Side-chain replacements in a minibinder for MshI

The starting design was a 63-residue minibinder directed at the MSHA biogenesis protein MshI from Gallaecimonas. All structures were predicted, and computation rather than experiment decided whether a replacement strengthened binding, weakened it or left it alone.

Target sequence: MAWFHRKKSARQWGVGLSQQAVHLVSDDGQLTRFDCQGPAHWPALLATLPVQPQDQVHLVLPHSELSSLSVDKPATEPLTEELFWALKDAVPIPPQDLQFDYYDLPAQPIGRERVNVVCASKKLLSGICQAVPAEVVSIGNEEMSLRHLFSAGEGGRPVLVLNLNGDGDLLLAIYHQGMLYFSRWLQGYRLNQDELDPYILAERLSLDIQRALDYLESQLRQPPAERILLALSELLDSSLAPLLSDTFSVPVLPLDDFLEQRCADWAALGALRGGHEA

Starting binder: MSFNLLVGLEDEELDAAYDRLASKPPGELTPAERAELSEVLRIREIPRHMTAAERREFPRRRR

Co-folded model of the target and the binder:
């Protein structure tokens, strides 16, 4: 039979994109980095990924390539039609190049049913799928891809995560039972500079963290977060964790320590883990 | 509930219909074209409600 001549079982991979790199992530969290000089290099680098044609890729686009907004949830299914009309003049992507999907958050303020819509260039998405020498099964954003890292365990309380992506964009997100409850891309941080004062950074982060924790409890009416998890850099995580612990009554620790795993691209690993859950 | 930016891109004919119709201003769509665009947008949502088995039989995007 022809199947006796198949060479290898299909594998699943996580792929993370940034302006400086393409990351290939395996199930054990090992990462291969391919340096690049911006998105124009992505097709060429993706074509060289050491994957087999039968493999499956779960890919994460960086925040910088996406347009995200919150809109009132349409009253009538299918939601896609009403969302399309709401987006047509609201995002900087021409309608013929507009590709989008949406998701709900599991908790919302009283009287405010909204959906989060994520938009990308269709040309970009198609170019990625054509370049990768395996099936691209999914393309997602960072904040939703990370949710799969927190789906283990029964019960517990929410966790707050700070994640610095490969472009230097800072995400604050809250997860509980594999679901995204809150996310915000924090502005005004310059975490990739050598002259950062950790006490000033901790003071600023404490304000943003406290606002998010207050929102979780008061507006979303959820239990208090049980941990604050840092995925910024090895140096920043070690310097900031003790300073933030002085302010908050819950453990503040590196995400590496919490997950008992090392990974340089957590969103890509999360996307891969989401593929296994399907 | 899945979240996947590739939703709806699996069907080349559906995608071509979307491109033709979505580029027109709302007032320039005929009633027939408006109905066609509504159907295209409805079909793009179908995979969100499928089980894994049902998705395996749904048309795949062409390369």
């Amino acid at each position: 039979m022809a199947w006796f001549h198949r060479k290898k079982s299909a594998r699943q991979w996580g792929v993370g994109l940034s302006q400086q790199a393409v990351h290939l992530v395996s199930d054990d969290g090992q990462l291969t980095r391919f340096d690049c000089q911006g998105p124009a290099h992505w097709p060429a680098l993706l074509a060289t990924l050491p994957v087999q044609p039968q493999d499956q890729v779960h890919l994460v686009l960086p925040h910088s390539e996406l347009s995200s907004l919150s809109v009132d949830k349409p009253a009538t299914e299918p939601l896609t039609e009403e969302l399309f009309w709401a987006l047509k003049d609201a995002v900087p992507i021409p309608p013929q190049d507009l590709q989008f999907d949406y998701y709900d958050l599991p908790a919302q303020p009283i009287g405010r049913e909204r959906v989060n819509v994520v938009c990308a260039s269709k040309k970009l998405l198609s170019g990625i799928c054509q370049a990768v020498p395996a099936e691209v099964v999914s393309i997602g954003n960072e904040e939703m891809s990370l949710r799969h890292l927190f789906s283990a365990g029964e019960g517990g309380r929410p966790v707050l995560v700070l994640n610095l992506n490969g472009d230097g964009d800072l995400l604050l997100a809250i997860y509980h039972q594999g679901m995204l409850y809150f996310s915000r891309w924090l502005q005004g941080y310059r975490l990739n500079q050598d002259e950062l004062d950790p006490y000033i950074l901790a003071e600023r982060l404490s304000l943003d963290i406290q606002r998010a924790l207050d929102y979780l409890e008061s507006q979303l009416r959820q239990p208090p977060a049980e941990r604050i998890l840092l995925a910024l850099s090895e140096l920043l995580d070690s310097s900031l964790a003790p300073l933030l612990s002085d302010t908050f009554s819950v453990p503040v620790l590196p995400l590496d320590d919490f997950l008992e795993q090392r990974c340089a691209d957590w969103a890509a690993l999360g996307a891969l883990r989401g593929g296994h859950e399907a | 509930m899945s979240f996947n930016l590739l939703v709806g891109l699996e069907d080349e004919e559906l995608d071509a219909a979307y491109d033709r119709l979505a580029s027109k201003p709302p007032g320039e769509l005929t009633p027939a074209e408006r109905a066609e665009l509504s159907e295209v947008l409805r079909i793009r949502e179908i995979p969100r409600h499928m089980t894994a088995a049902e998705r395996r039989e749904f048309p795949r995007r062409r390369r």

The binder's N-terminal loop lay along the target's strands, where binder F3, L5 and L6 made largely nonpolar contacts and N4 and L5 hydrogen-bonded to the backbone of target I139. Helix 1 set Y18 against target F84 and flanked target K122 with D15 and D19. Helix 2 placed L41 on the target helix bearing T80, E81 and F84, while binder E45 and R48 reached target Y102. Each mutant was compared with the parent sequence, meaning the best design up to that point.

1. With M1→R and E45→D, the modelled interaction was essentially unchanged. At the binder's N terminus, arginine formed a salt bridge with target D101 and hydrogen bonds with Y102. The shorter D45 in helix 2 still bonded to the side chains of target T80 and Y102, but lost its bonds to the target backbone and lay near the like-charged E77. Gain and loss may have cancelled, and the parent sequence was retained.

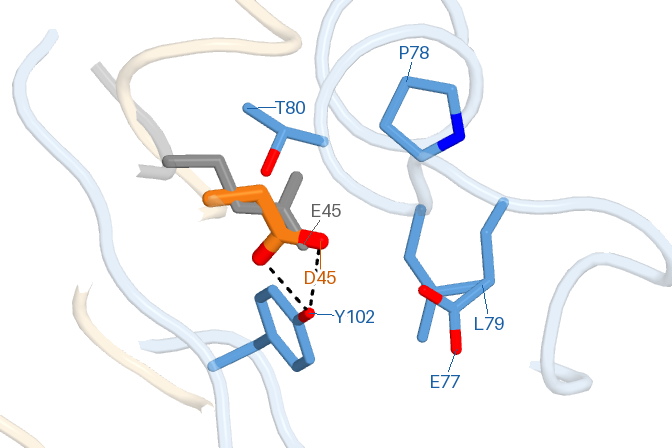
E45→D near target E77, T80 and Y102, with the old side chain gray, the new one orange and target residues blue. The close-ups each come from a single predicted structure, whose polar contacts are dashed; some don't hold up in repeat predictions, and the text doesn't count them.

2. The replacements L6→D, V7→A and L37→R made the modelled interaction much weaker, and the mutant could not be placed reliably. Binder L6 had rested against target C129, V136 and I139, V7 against D101, and L37 against W85. Putting charges on two nonpolar surfaces was a plausible cause, although no replacement was tested alone.

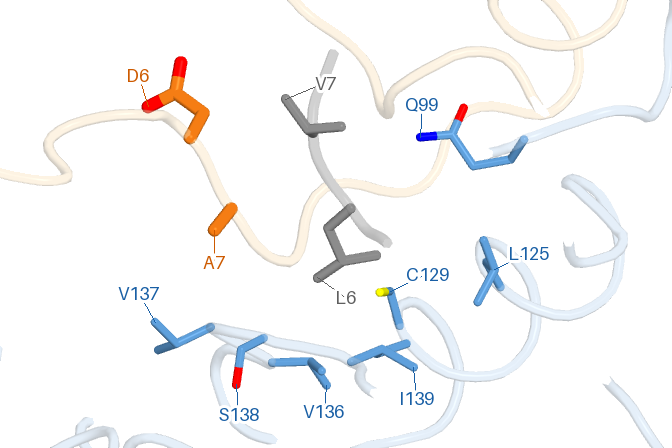
L6→D and V7→A laid onto the parent's pose, near target Q99, C129, V136 and I139.

3. Combining L5→N with S38→K also weakened the modelled interaction greatly, leaving no dependable binding geometry. Binder L5 had sat among target F100, V118, L125 and I139, a hydrophobic site that would poorly satisfy an amide. Lysine also displaced the helix 2 serine that had bonded to target E81, so the blame could not be assigned. Both were discarded.

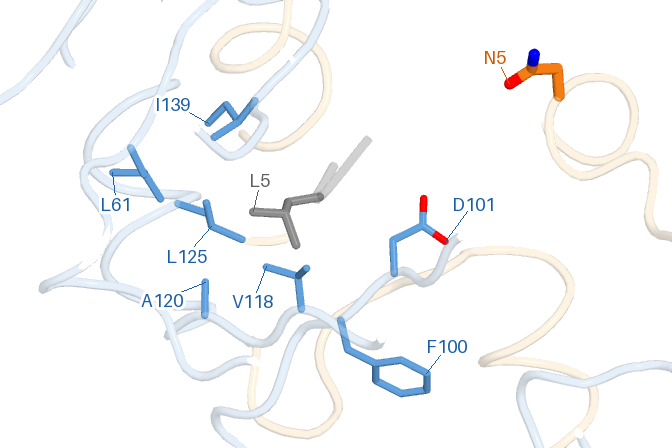
L5→N laid onto the parent's pose, among target F100, V118, L125 and I139.

4. The single replacement L41→F gave a stronger modelled interaction. Like leucine, this helix 2 phenylalanine touched target T80, E81 and F84, and its backbone now hydrogen-bonded to T80. The broader ring probably covered the target helix more fully. This mutant became the parent sequence.

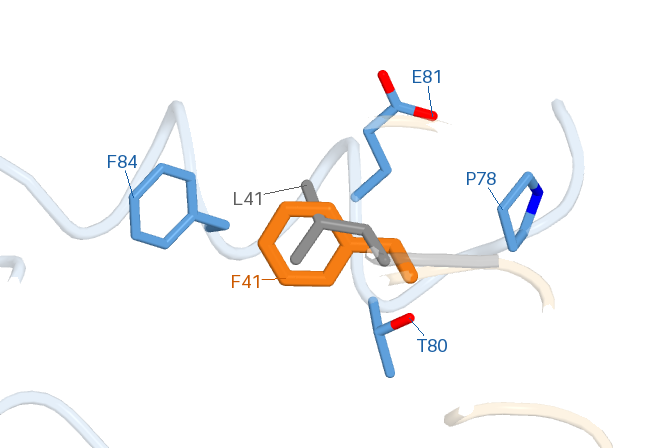
L41→F beside target P78, T80, E81 and F84.

5. After N4→F and E45→N, the modelled interaction was far weaker and the binder's position uncertain. Binder N4 had hydrogen-bonded to the backbone of target V137 and I139, which a phenyl side chain cannot do. Asparagine at 45 also shortened and neutralized the group reaching target T80 and Y102. Either change could have mattered, and neither was kept.

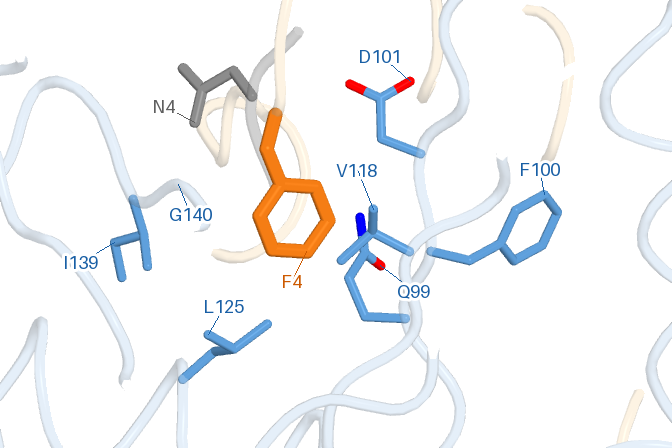
N4→F with target Q99, F100, D101 and I139.

6. The modelled interaction strengthened when E12→P and D19→I were made together in helix 1. Position 12 had no lasting contact with the target in either form. Isoleucine at 19 exchanged a salt bridge to target K122 for nonpolar contact with the same lysine, and binder R44 gained a bond to the backbone of target F100. Contact with the lysine's hydrocarbon stem may have helped, as might proline's rigidity. Both entered the parent sequence.

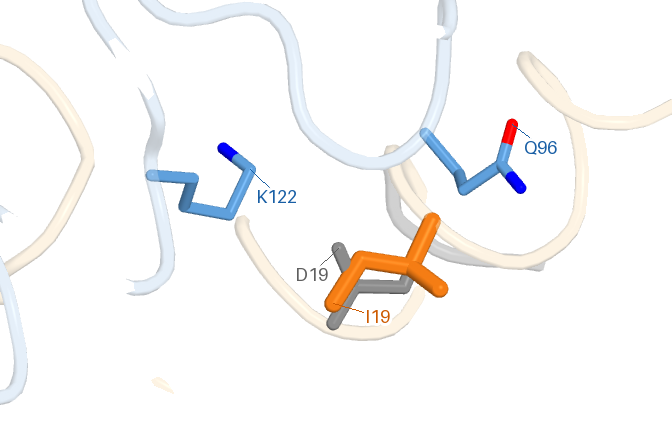
D19→I beside target Q96 and K122.

7. A mutant carrying N4→I, S38→K and R48→W had a much weaker modelled interaction and no trustworthy placement. It removed the binder side chains that had bonded to the target backbone at V137 and I139, to E81, and to D101 and Y102, respectively. Losing so many polar partners probably explained the result, but their shares were unresolved. The parent sequence stood.

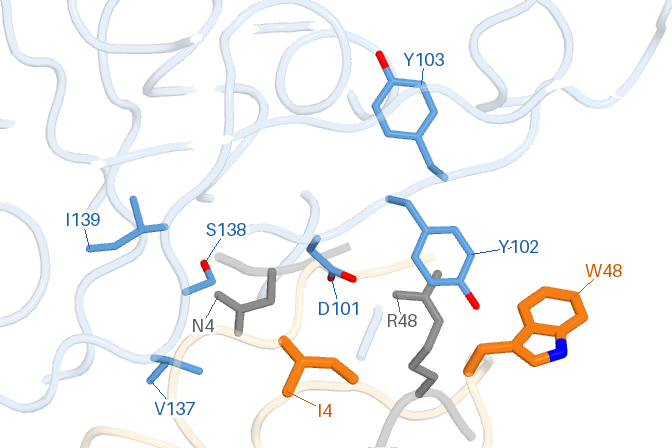
N4→I and R48→W laid onto the parent's pose, near target D101, Y102, V137 and I139.

8. On its own, S2→R made no appreciable difference to the modelled interaction. Serine in this loop position had only grazed target D101 and Y102, and arginine merely brushed D101 without forming a salt bridge. The replacement was not adopted here.

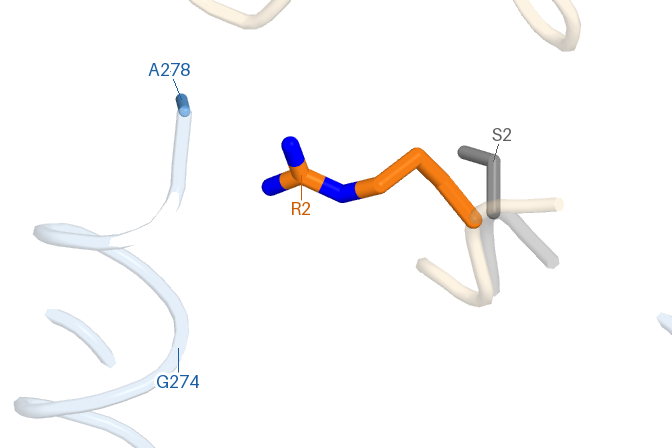
S2→R with target G274 and A278.

9. Under F3→L, L9→A and S38→A, the modelled interaction held about level. Binder L3 kept most of the phenylalanine's neighbours, including target Y103, V118 and M144. Binder A9 gave up contact with target K122 and L125, and A38 lost the hydrogen bond to target E81. These lost contacts therefore seemed dispensable, at least in this combination. The parent sequence was unchanged.

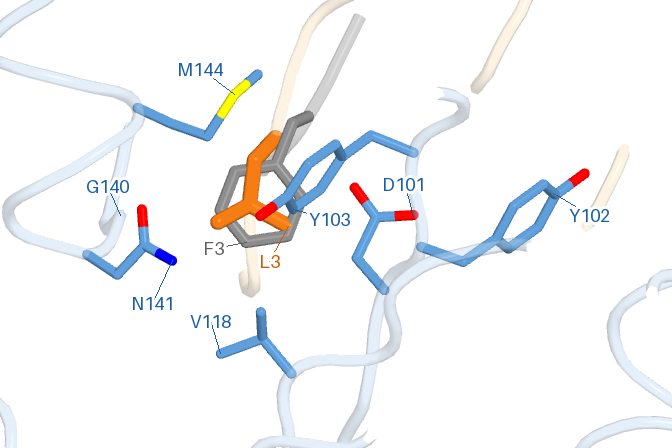
F3→L among target D101, Y103, V118 and M144.

10. Introducing A22→S alone weakened the modelled interaction, and it was set aside. Both side chains touched target F84 from helix 1, and the hydroxyl found no hydrogen-bond partner on the target. Polarity beside an aromatic ring may have carried a cost in this background, but the contacts offered no clear explanation.

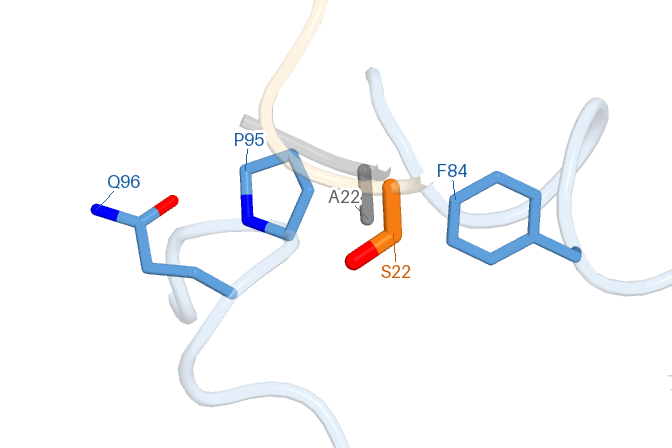
A22→S near target F84, P95 and Q96.

11. Pairing S2→R with P59→R produced a stronger modelled interaction. Binder R2 only skimmed the target, and position 59 in helix 3 stayed clear of it. Elsewhere in that helix, however, A52 came to rest on target V137 and R55 bonded to its backbone. Since S2→R alone had been neutral, removing the proline may have let helix 3 settle, though the pair could have acted jointly. Both were carried forward.

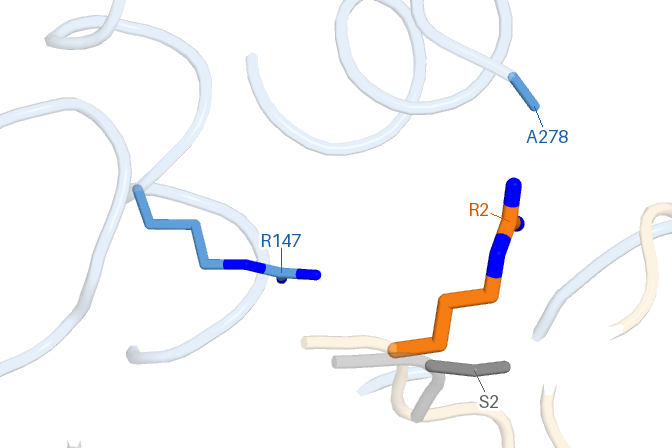
S2→R near target R147 and A278.

12. The modelled interaction became weaker with E45→Q and R55→A. Binder Q45 hydrogen-bonded to target E77, relieving a like-charge approach, but no longer bonded to Y102. Alanine at 55 lost the bond to target V137, and the binder's neighbouring A52 and R56 lost their contacts too. Release of helix 3 may have contributed alongside the change at 45. Neither replacement was retained.

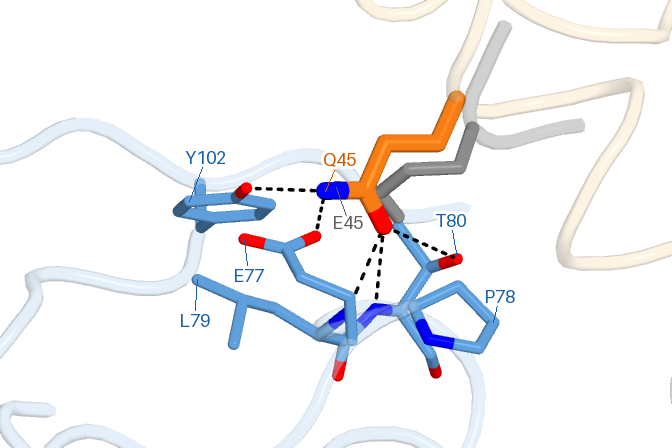
E45→Q beside target E77, T80 and Y102.

13. Together, F41→W and R56→H left the modelled interaction far weaker. Tryptophan reached target F100 as well as T80, E81 and F84, but the backbone bond to T80 disappeared. Histidine in helix 3 lost arginine's salt bridge to target E135. The indole may have been too bulky, or the salt bridge important, or both. The parent sequence remained in place.

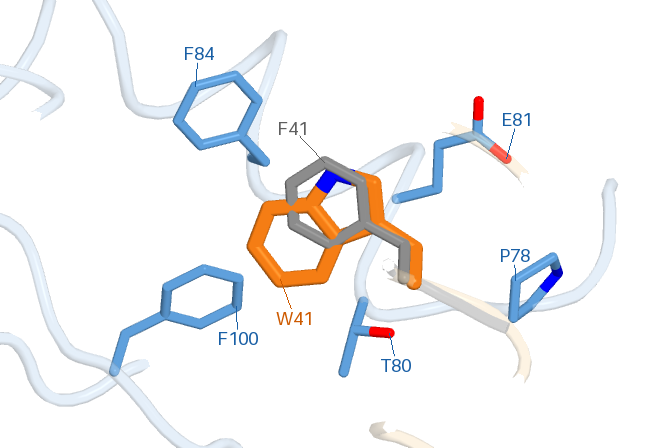
F41→W among target T80, E81, F84 and F100.

14. A weaker modelled interaction followed T51→Y, which was dropped. Threonine, in the loop before helix 3, had scarcely reached target A278, and tyrosine found no stable partner. Binder Y18 and A22 lost contact with target Q96 and P95, while the N-terminal loop gained contacts. This suggested a shift in seating but did not clearly account for the result.

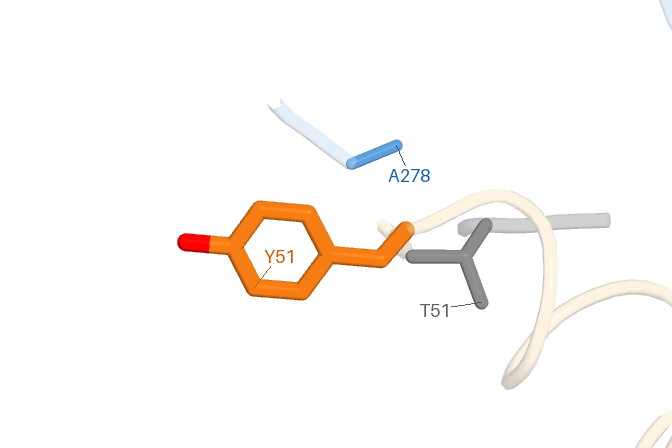
T51→Y with target A278.

15. With I19→Q, S38→R and R48→W, the modelled interaction weakened sharply, and the mutant was rejected. Binder Q19 left target K122 for Q96, and R38 formed a salt bridge with target E81. Binder W48 still touched target Y102 and hydrogen-bonded to D101, but lacked arginine's salt bridge and its bonds to Y102. Those losses could have outweighed the new contacts, though each mutant with W48 also carried a long basic residue at 38.

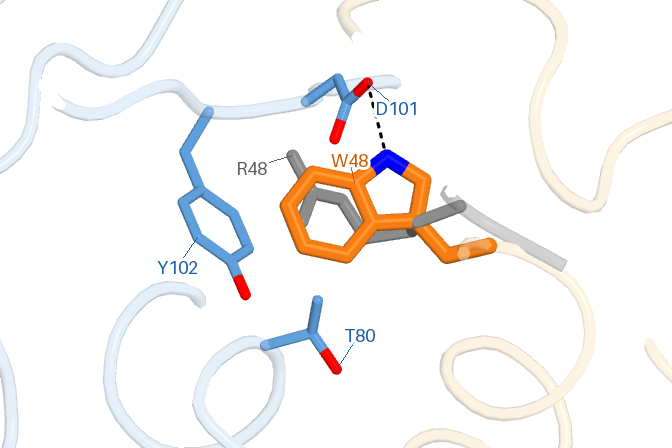
R48→W beside target T80, D101 and Y102.

16. The combination A22→S, P47→M and T51→D made the modelled interaction stronger and became the parent sequence. Binder S22 touched target F84 and P95 as alanine had, while M47 and D51 made no persistent target contact. Binder L5 regained target V118, and R44 no longer lay close to the like-charged target K122. Because A22→S alone had been unfavorable earlier, the gain more likely involved the other replacements, perhaps through removal of a proline from helix 2.

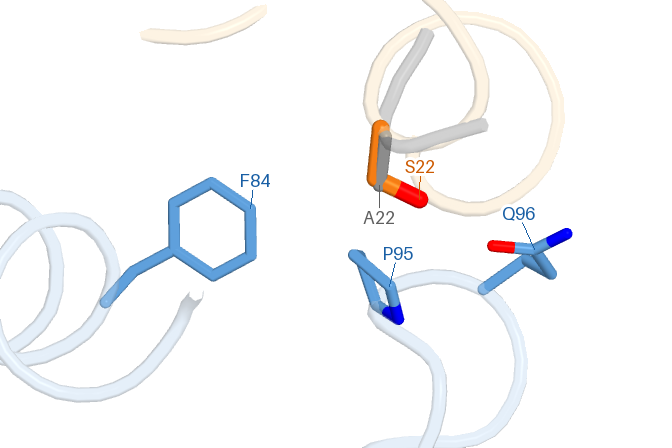
A22→S with target F84, P95 and Q96.

This last mutant was the best overall. It carried S2→R, E12→P, D19→I, A22→S, L41→F, P47→M, T51→D and P59→R, and its confidently modelled interaction was much stronger than that of the starting design.

Final binder: MRFNLLVGLEDPELDAAYIRLSSKPPGELTPAERAELSEVFRIREIMRHMDAAERREFRRRRR

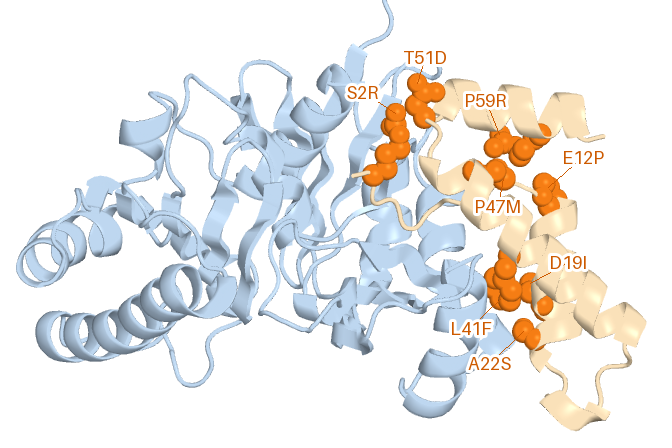
The final complex, with the target pale blue, the binder pale orange and side chains that differ from the start as orange spheres.

Against this target, the predictions favored an N-terminal binder loop with hydrophobic side chains at 3, 5 and 6, facing target V118, F100 and I139, and asparagine at 4 to bond to the target backbone. On the target's helical face they favored binder Y18 and F41 against F84, with the phenylalanine the only gain traced to a single replacement. The preferred designs also kept an acid at binder 45 for target T80 and Y102, and arginines at 48, 55 and 56 for target D101, the V137 backbone and E135. Isoleucine at binder 19 and the removal of helical prolines at 47 and 59 accompanied predicted gains.

The predictions argued against tyrosine at binder 51 and against serine at 22 by itself. On evidence from combined replacements only, they also disfavored polar residues at 5 or 6, hydrophobic ones at 4, long basic ones at 37 or 38, and tryptophan at 41 or 48.